Engineer: The target is ubiquitin-conjugating enzyme E2 W from Nosema: MPLFSIKRFQKEIKILQENSNQHNLKILEINENVKIKVSITMSNETVYKNEIYHLEFKLDPMYPIESPEVIFVDLIPENERVYSNGHICLDILYDKWTPAHTLFSVCITIISMLSSSTVKSKPLDDLEYCLNAINKSPKNNKWKFD

The starting binder is: SPKRKPTPEEELEELIALLRKIAQRFENDQEFSAGMSGRERLALLDDFAEIAGEAIEYALEQIRRNQQ

This is the structural model for those sequences.
């Protein structure tokens, strides 16, 4: 299904391209205007020291009214809010989403989330969550945030 | 359990509910608006109104096409 706002999508791709060098981001793939893969490179001042991670965005036809589905793919960072299947426990991806967020601002927020950690650890319920989430979107989960 | 496909009218109703929820967040969420000037808040609301109008027009067009 096509996006209702191709104009908004094109604007967001431009924002990602324009900010790629300053923020160590790179668009790796764009598929059919609904799937975007972006690499992020972590600062050497974080516990992830120059590690490169890939985010995959899947856009609902009603994006940005609907939030994007955002997961880590390929290499999954060890973080207390990131599950081994790549799902991310971050409130702006779910109940705190508004159209004021963009793919770029989501990338920045995820970088900030990772950068705030002082140790590499998994969520306490990682195994149970991943078994229950096989082939399911993280948007289908009832997340709890404090 | 299997989920049926919503009708275009049901999709519009769901869209309106979602837009209302988003508008309430712009109005009520202090973390979201903290530190914004009045001009910055107006610009945010203008941007939201534009995208919301585009989404509503899209949903209305789907209803019109379904009725033909």
């Amino acid at each position: 299904m096509p996006l209702f706002s191709i104009k908004r999508f094109q604007k967001e791709i431009k924002i990602l391209q324009e900010n790629s060098n300053q923020h160590n981001l790179k668009i790796l793939e764009i598929n059919e205007n609904v799937k975007i893969k972006v690499s992020i490179t972590m600062s050497n001042e974080t516990v992830y020291k120059n590690e490169i991670y890939h985010l995959e965005f899947k856009l609902d036809p009603m994006y940005p009214i609907e939030s994007p589905e955002v997961i880590f793919v390929d290499l999954i960072p060890e973080n207390e809010r990131v599950y081994s299947n790549g799902h991310i426990c971050l409130d702006i991806l779910y109940d705190k989403w508004t159209p004021a967020h963009t793919l770029f601002s989501v990338c920045i927020t995820i970088i900030s989330m990772l950068s705030s950690s002082t140790v590499k650890s998994k969520p306490l319920d990682d195994l149970e969550y991943c078994l229950n989430a096989i082939n399911k979107s993280p948007k289908n989960n009832k997340w709890k945030f404090d | 359990s299997p989920k049926r496909k919503p009708t275009p009218e049901e999709e519009l109703e769901e869209l309106i509910a979602l837009l209302r929820k988003i508008a309430q967040r712009f109005e009520n969420d202090q973390e979201f608006s903290a530190g914004m000037s009045g001009r910055e808040r107006l610009a945010l609301l203008d941007d939201f109104a534009e995208i919301a109008g585009e989404a509503i027009e899209y949903a209305l067009e789907q209803i019109r096409r379904n009725q033909q």

Analyst: All structures here are computer models, and their effects on binding are predicted rather than measured.

Engineer: What do the binder mutations L19→I and I51→K do?

Analyst: Both original residues touch target I65, and I51 also meets target F4 and P64. The pair is predicted to diminish binding sharply. No reliable pose emerges, possibly because lysine brings a charge into a hydrophobic patch.

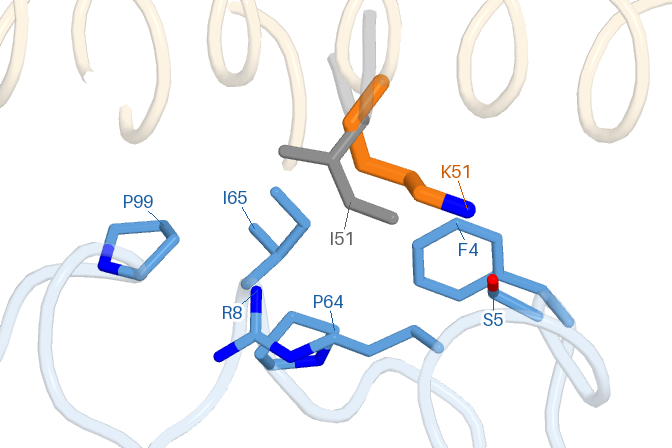
I51→K is overlaid on the baseline pose, with the old side chain gray, the new one orange and target residues, including F4, P64 and I65, blue. In every panel, a dashed line is a polar contact in that particular model; only those that persist from model to model count as bonds in the text.

Engineer: What if I51→K comes with F26→T, replacing a ring that lies against target T98 and A100?

Analyst: Predicted binding again diminishes greatly, with no dependable pose. The shared lysine is the natural suspect, though neither variant isolates it.

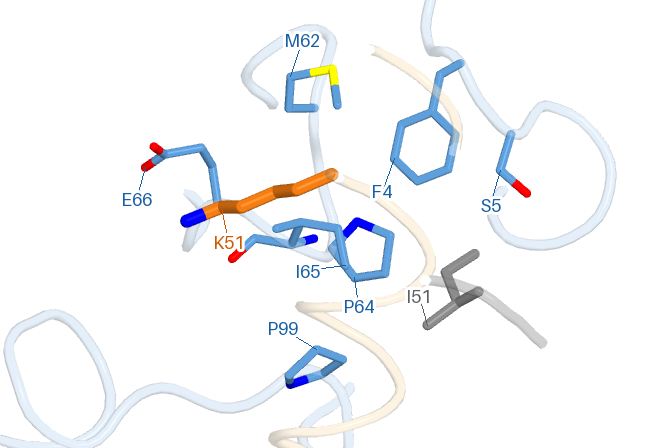
I51→K is overlaid on the baseline pose near target F4, P64 and I65.

Engineer: How about L44→I and E54→V?

Analyst: L44 touches target A100, while E54 rests against target F4 and hydrogen-bonds to S5. This variant is predicted to diminish binding severely. Its placement is uncertain, but valine's side chain cannot form that hydrogen bond, which may contribute.

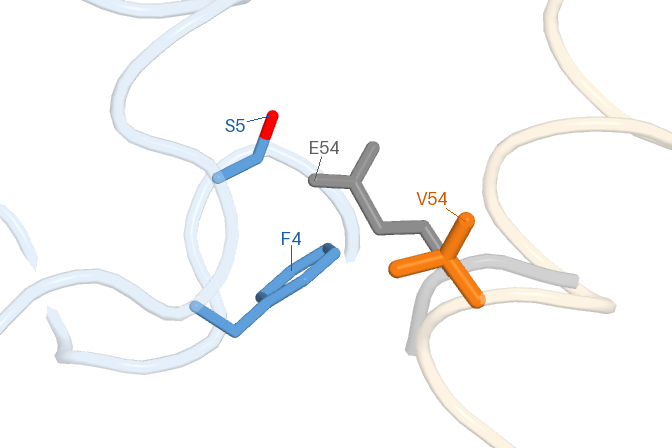
E54→V is overlaid on the baseline pose beside target F4 and S5.

Engineer: And R25→D with F48→Y?

Analyst: R25 bonds to the target's K96 backbone and touches its T98; F48 covers target P99. Modelled binding diminishes steeply, and no clear pose forms. Aspartate may be too short, and it lacks arginine's hydrogen-bond donors.

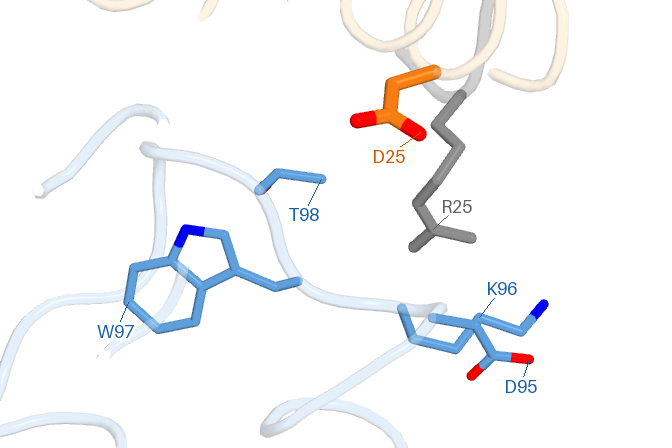
R25→D is overlaid on the baseline pose near target K96 and T98.

Engineer: Suppose R25→L joins L18→V, shortening a residue that contacts target I65 and E66.

Analyst: That is predicted to diminish binding. Without a trustworthy pose, lost reach at 18 and lost hydrogen bonding at 25 are only possible explanations.

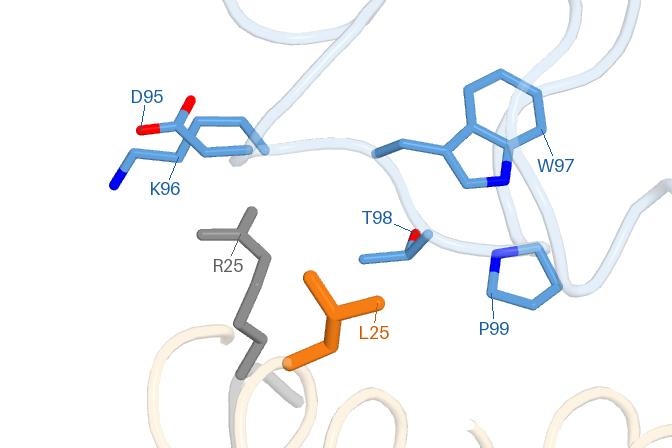
R25→L is overlaid on the baseline pose beside target residues D95 to P99.

Engineer: What about I22→L and E50→W?

Analyst: I22 touches target P99, and E50 forms a salt bridge with target K7. The mutations are expected to diminish binding greatly. The pose is unresolved, though removing the charge pair is a plausible cost.

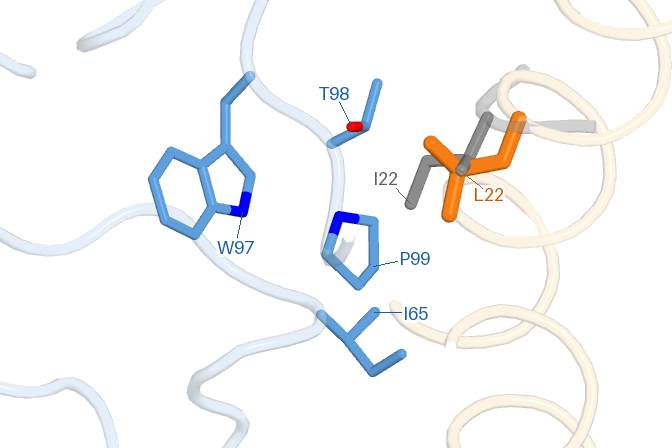
I22→L is overlaid on the baseline pose near target I65 and P99.

Engineer: What happens with R39→E and A59→K, where neither original residue steadily touches the target?

Analyst: They are predicted to boost binding, and both enter the baseline. K59 lies against target M62, while E39 makes no lasting contact. Lysine's long hydrocarbon stem may suit methionine, but contacts also change elsewhere, so the credit is uncertain.

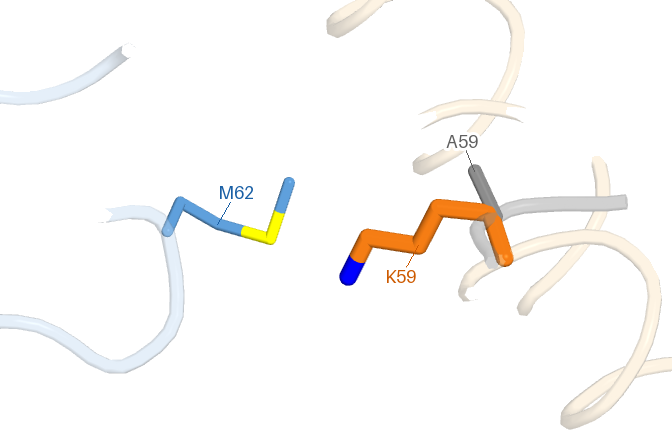
A59→K is shown with target M62.

Engineer: How do R25→Y and D29→L compare with that baseline?

Analyst: Here R25 bonds to the target backbone at D95, K96 and W97, and D29 grazes target K96. Computed binding gets a boost, so both carry forward. The pose shifts: Y25 bonds to the target's I65 backbone and nestles against its W97, T98 and P99, and L29 reaches target A100. Binder K21 gains a salt bridge with target E66, and binder N28 a bond to the target's D95 backbone. The benefit may come from this whole rearrangement.

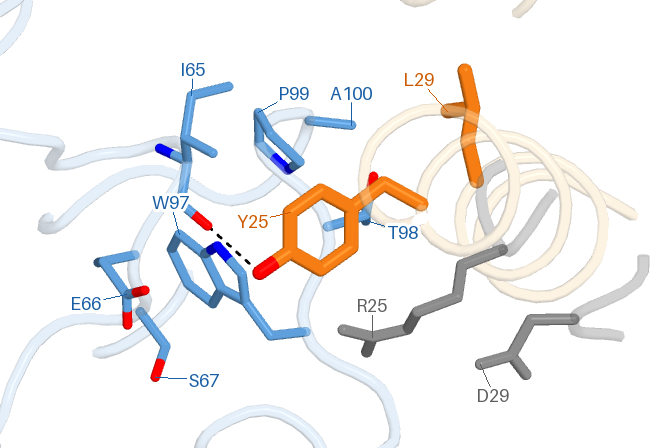
R25→Y and D29→L appear near target I65, W97 and A100, with the old binder overlaid on the new pose.

Engineer: What do K21→M and E50→Y give?

Analyst: K21 pairs with target E66, and E50 with target K7. Replacing them is predicted to diminish binding. M21 touches target I65 and Y50 only brushes target K7, probably poor compensation for two salt bridges.

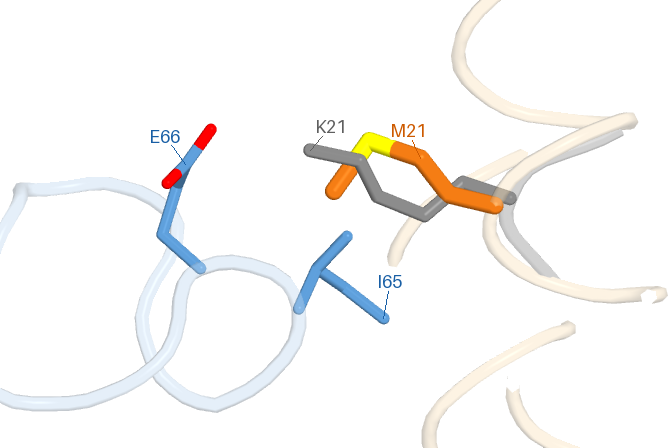
K21→M is shown beside target I65 and E66.

Engineer: And E50→Q with Y58→W, changing the partner of target K7 and the ring on target F4 and M62?

Analyst: Binding diminishes in the prediction. W58 keeps both neighbors, but neutral Q50 has no stable contact, again suggesting that the charge matters.

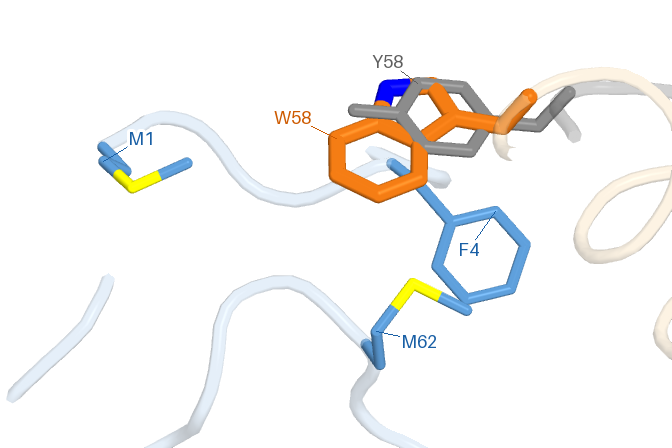
Y58→W is shown with target M1, F4 and M62.

Engineer: What about E11→D and Y25→R?

Analyst: E11 has no steady contact; Y25 sits among target I65, W97, T98 and P99. The variant is predicted to boost binding and becomes the baseline. D11 stays uninvolved. R25 keeps the bond to the target's I65 backbone and its own backbone bond to target T98, while binder L18 gains target M62, and binder K21 and I22 gain target I65. Flexible arginine may let the first helix settle closer in this pose.

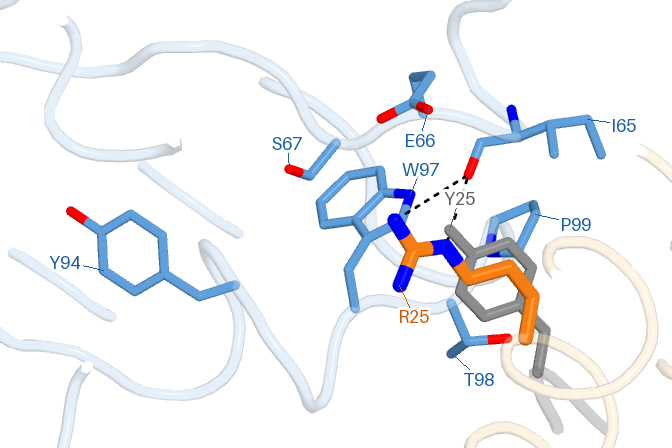
Y25→R is shown among target I65, W97, T98 and P99.

Engineer: How do I22→L and F48→H fare?

Analyst: I22 now touches target I65, and F48 target P99. The pair is expected to diminish binding. Both contacts persist, although binder R25 loses its backbone bond to target T98. Smaller, more polar histidine may cover proline less well.

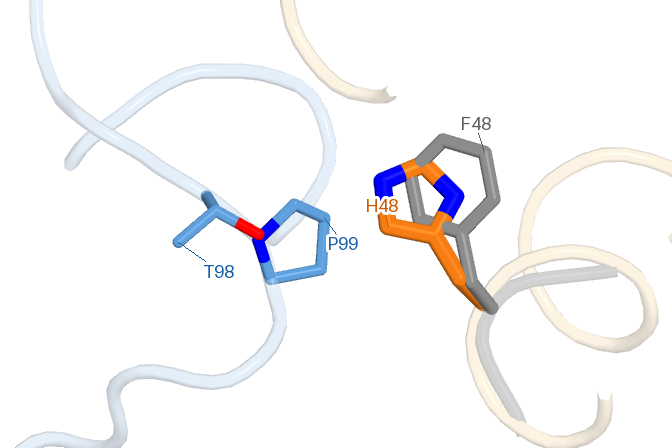
F48→H is shown beside target T98 and P99.

Engineer: And L29→I with Y58→K?

Analyst: L29 skims target T98 and A100, while Y58 spans target F4 and M62. Predicted binding diminishes sharply. I29 just grazes target T98, and K58 keeps target F4 but loses M62. Covering both may take a broad ring.

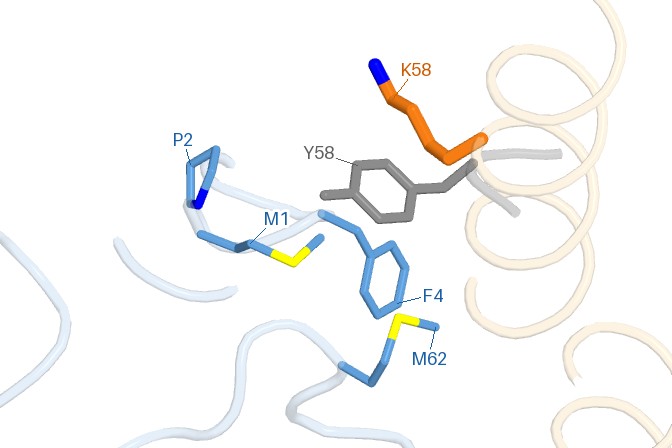
Y58→K is shown with target F4 and M62.

Engineer: What follows from N28→D and F32→K?

Analyst: N28 bonds to the target backbone at D95 and W97; F32 lies over target T98, A100 and H101. These mutations are predicted to diminish binding greatly. D28 loses both bonds, plausibly because aspartate cannot donate hydrogen bonds to backbone carbonyls. K32 bonds to target H101 but gives up target A100.

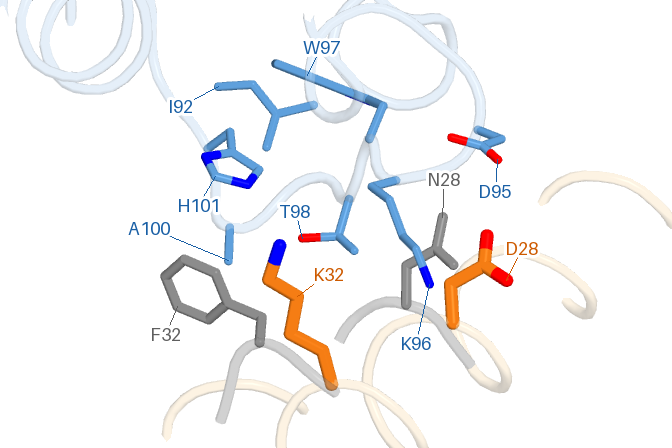
F32→K and N28→D appear near target D95, W97, T98 and H101.

Engineer: Suppose N28→D instead comes with K21→I, at the residue touching target I65 and E66.

Analyst: Modelled binding diminishes steeply here too. I21 retains target I65 without the salt bridge, and D28 again loses its bonds. The repetition suggests that asparagine's amide matters, without isolating it.

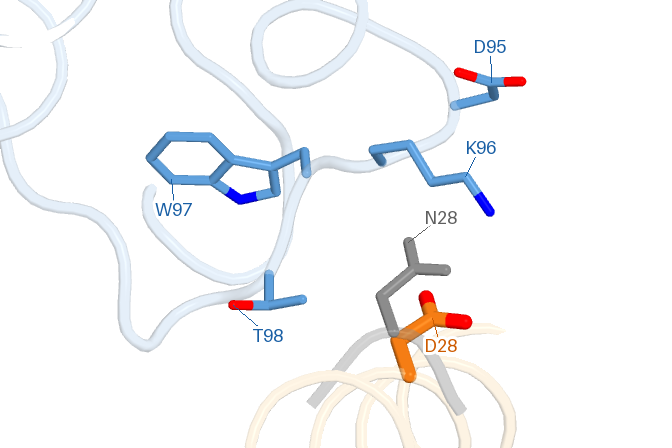
N28→D is shown beside target residues D95 to T98.

Engineer: How about E31→W and Y58→I?

Analyst: E31 forms a salt bridge with target K96, and Y58 covers target F4 and M62. The variant is predicted to diminish binding. W31 hardly reaches target K96, and I58 keeps only target F4. Either loss could be responsible.

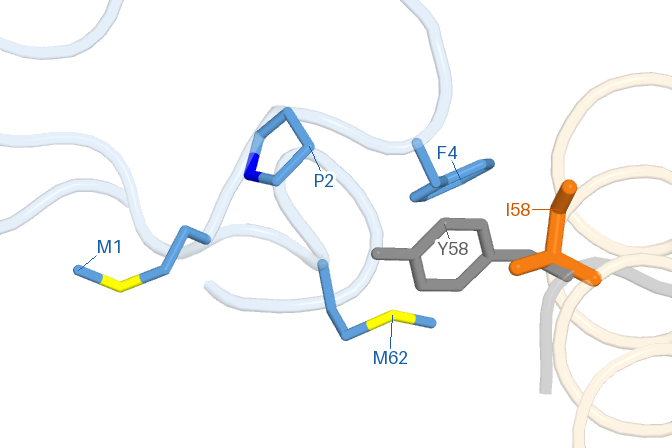
Y58→I is shown near target F4 and M62.

Engineer: What do R25→I and E54→M do?

Analyst: R25 hydrogen-bonds to the target's I65 backbone, and E54 to target S5. Computed binding diminishes. I25 touches target I65, T98 and P99, and M54 touches target F4, but greasy contact apparently cannot replace the lost bonds.

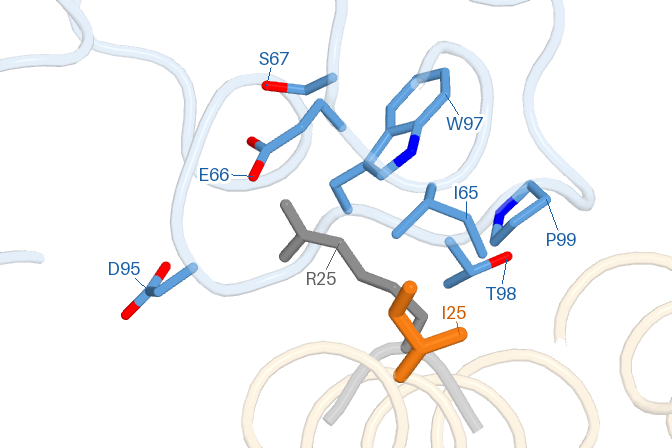
R25→I is shown among target I65, T98 and P99.

Engineer: And R25→H with Y58→F?

Analyst: R25 links target I65 and T98, while Y58 rests on target F4 and M62. Together the mutations are predicted to diminish binding severely. Yet H25 keeps those bonds and F58 both neighbors, so their contacts don't explain it. Binder L18 and I22 lose target M62 and I65, respectively, which may contribute.

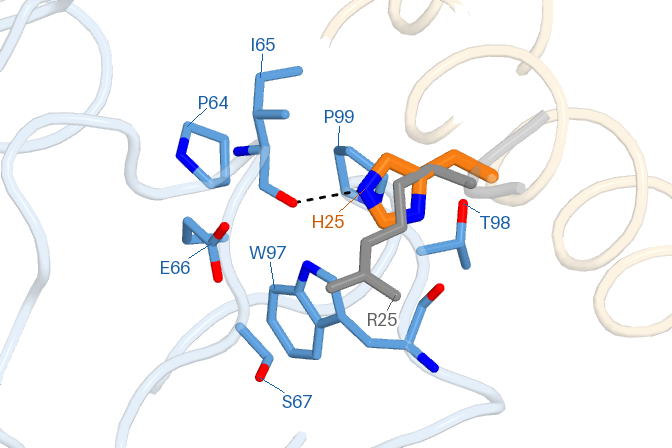
R25→H is shown with target I65, W97 and P99.

Engineer: What about R25→W and A55→M?

Analyst: R25 fits against target W97 and P99, and A55 against target F4. Expected binding diminishes greatly. No convincing pose emerges; the larger side chains may crowd the interface.

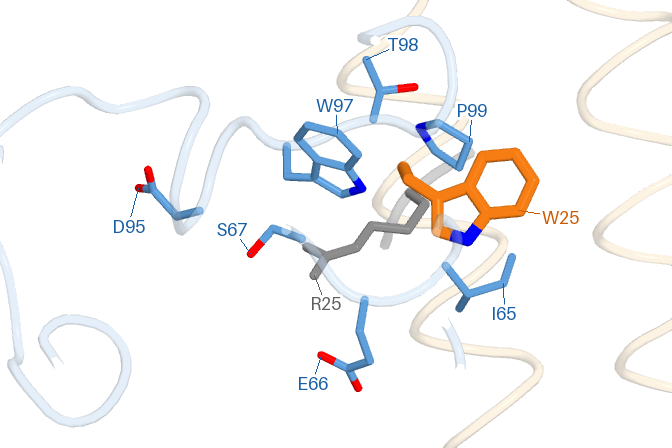
R25→W is shown near target I65, W97 and P99.

Engineer: Which design is best overall?

Analyst: It carries E11→D, D29→L, R39→E and A59→K, with arginine restored at 25, and is predicted to boost binding greatly over the start: SPKRKPTPEEDLEELIALLRKIAQRFENLQEFSAGMSGEERLALLDDFAEIAGEAIEYKLEQIRRNQQ

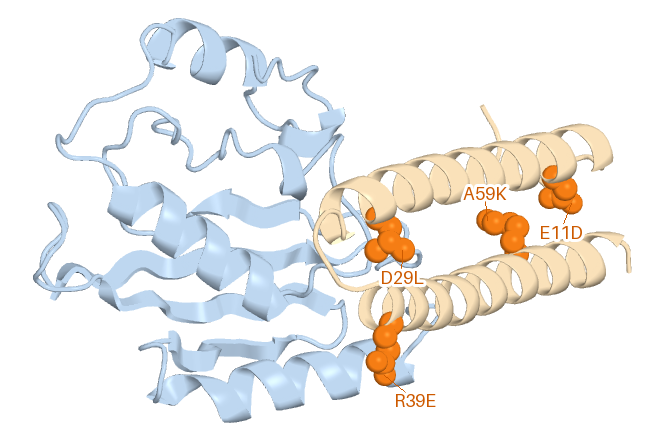
The final complex shows the target in pale blue and the binder in pale orange, with side chains that differ from the start as orange spheres.

Engineer: What does this target want from a binder?

Analyst: The predictions favor hydrophobic cover combined with well-placed polar groups. On the binder's second helix, that means F48 on target P99, I51 against target F4, P64 and P99, small A55 beside target F4, and Y58 across target F4 and M62. On the first, L18 meets target M62, I22 meets target I65, and F32 covers target T98, A100 and H101.

They also favor binder R25 and N28 as hydrogen-bond donors to the target's loop backbones, binder E54 bonding to target S5, and salt bridges from binder K21, E31 and E50 to target E66, K96 and K7, respectively.

They disfavor lysine at binder positions 32, 51 or 58, aspartate at 28, and the loss of those charge pairs. Even conservative ring swaps at 48 and 58 accompany weaker predicted binding. Because the mutations come in pairs, each single-position preference remains an inference.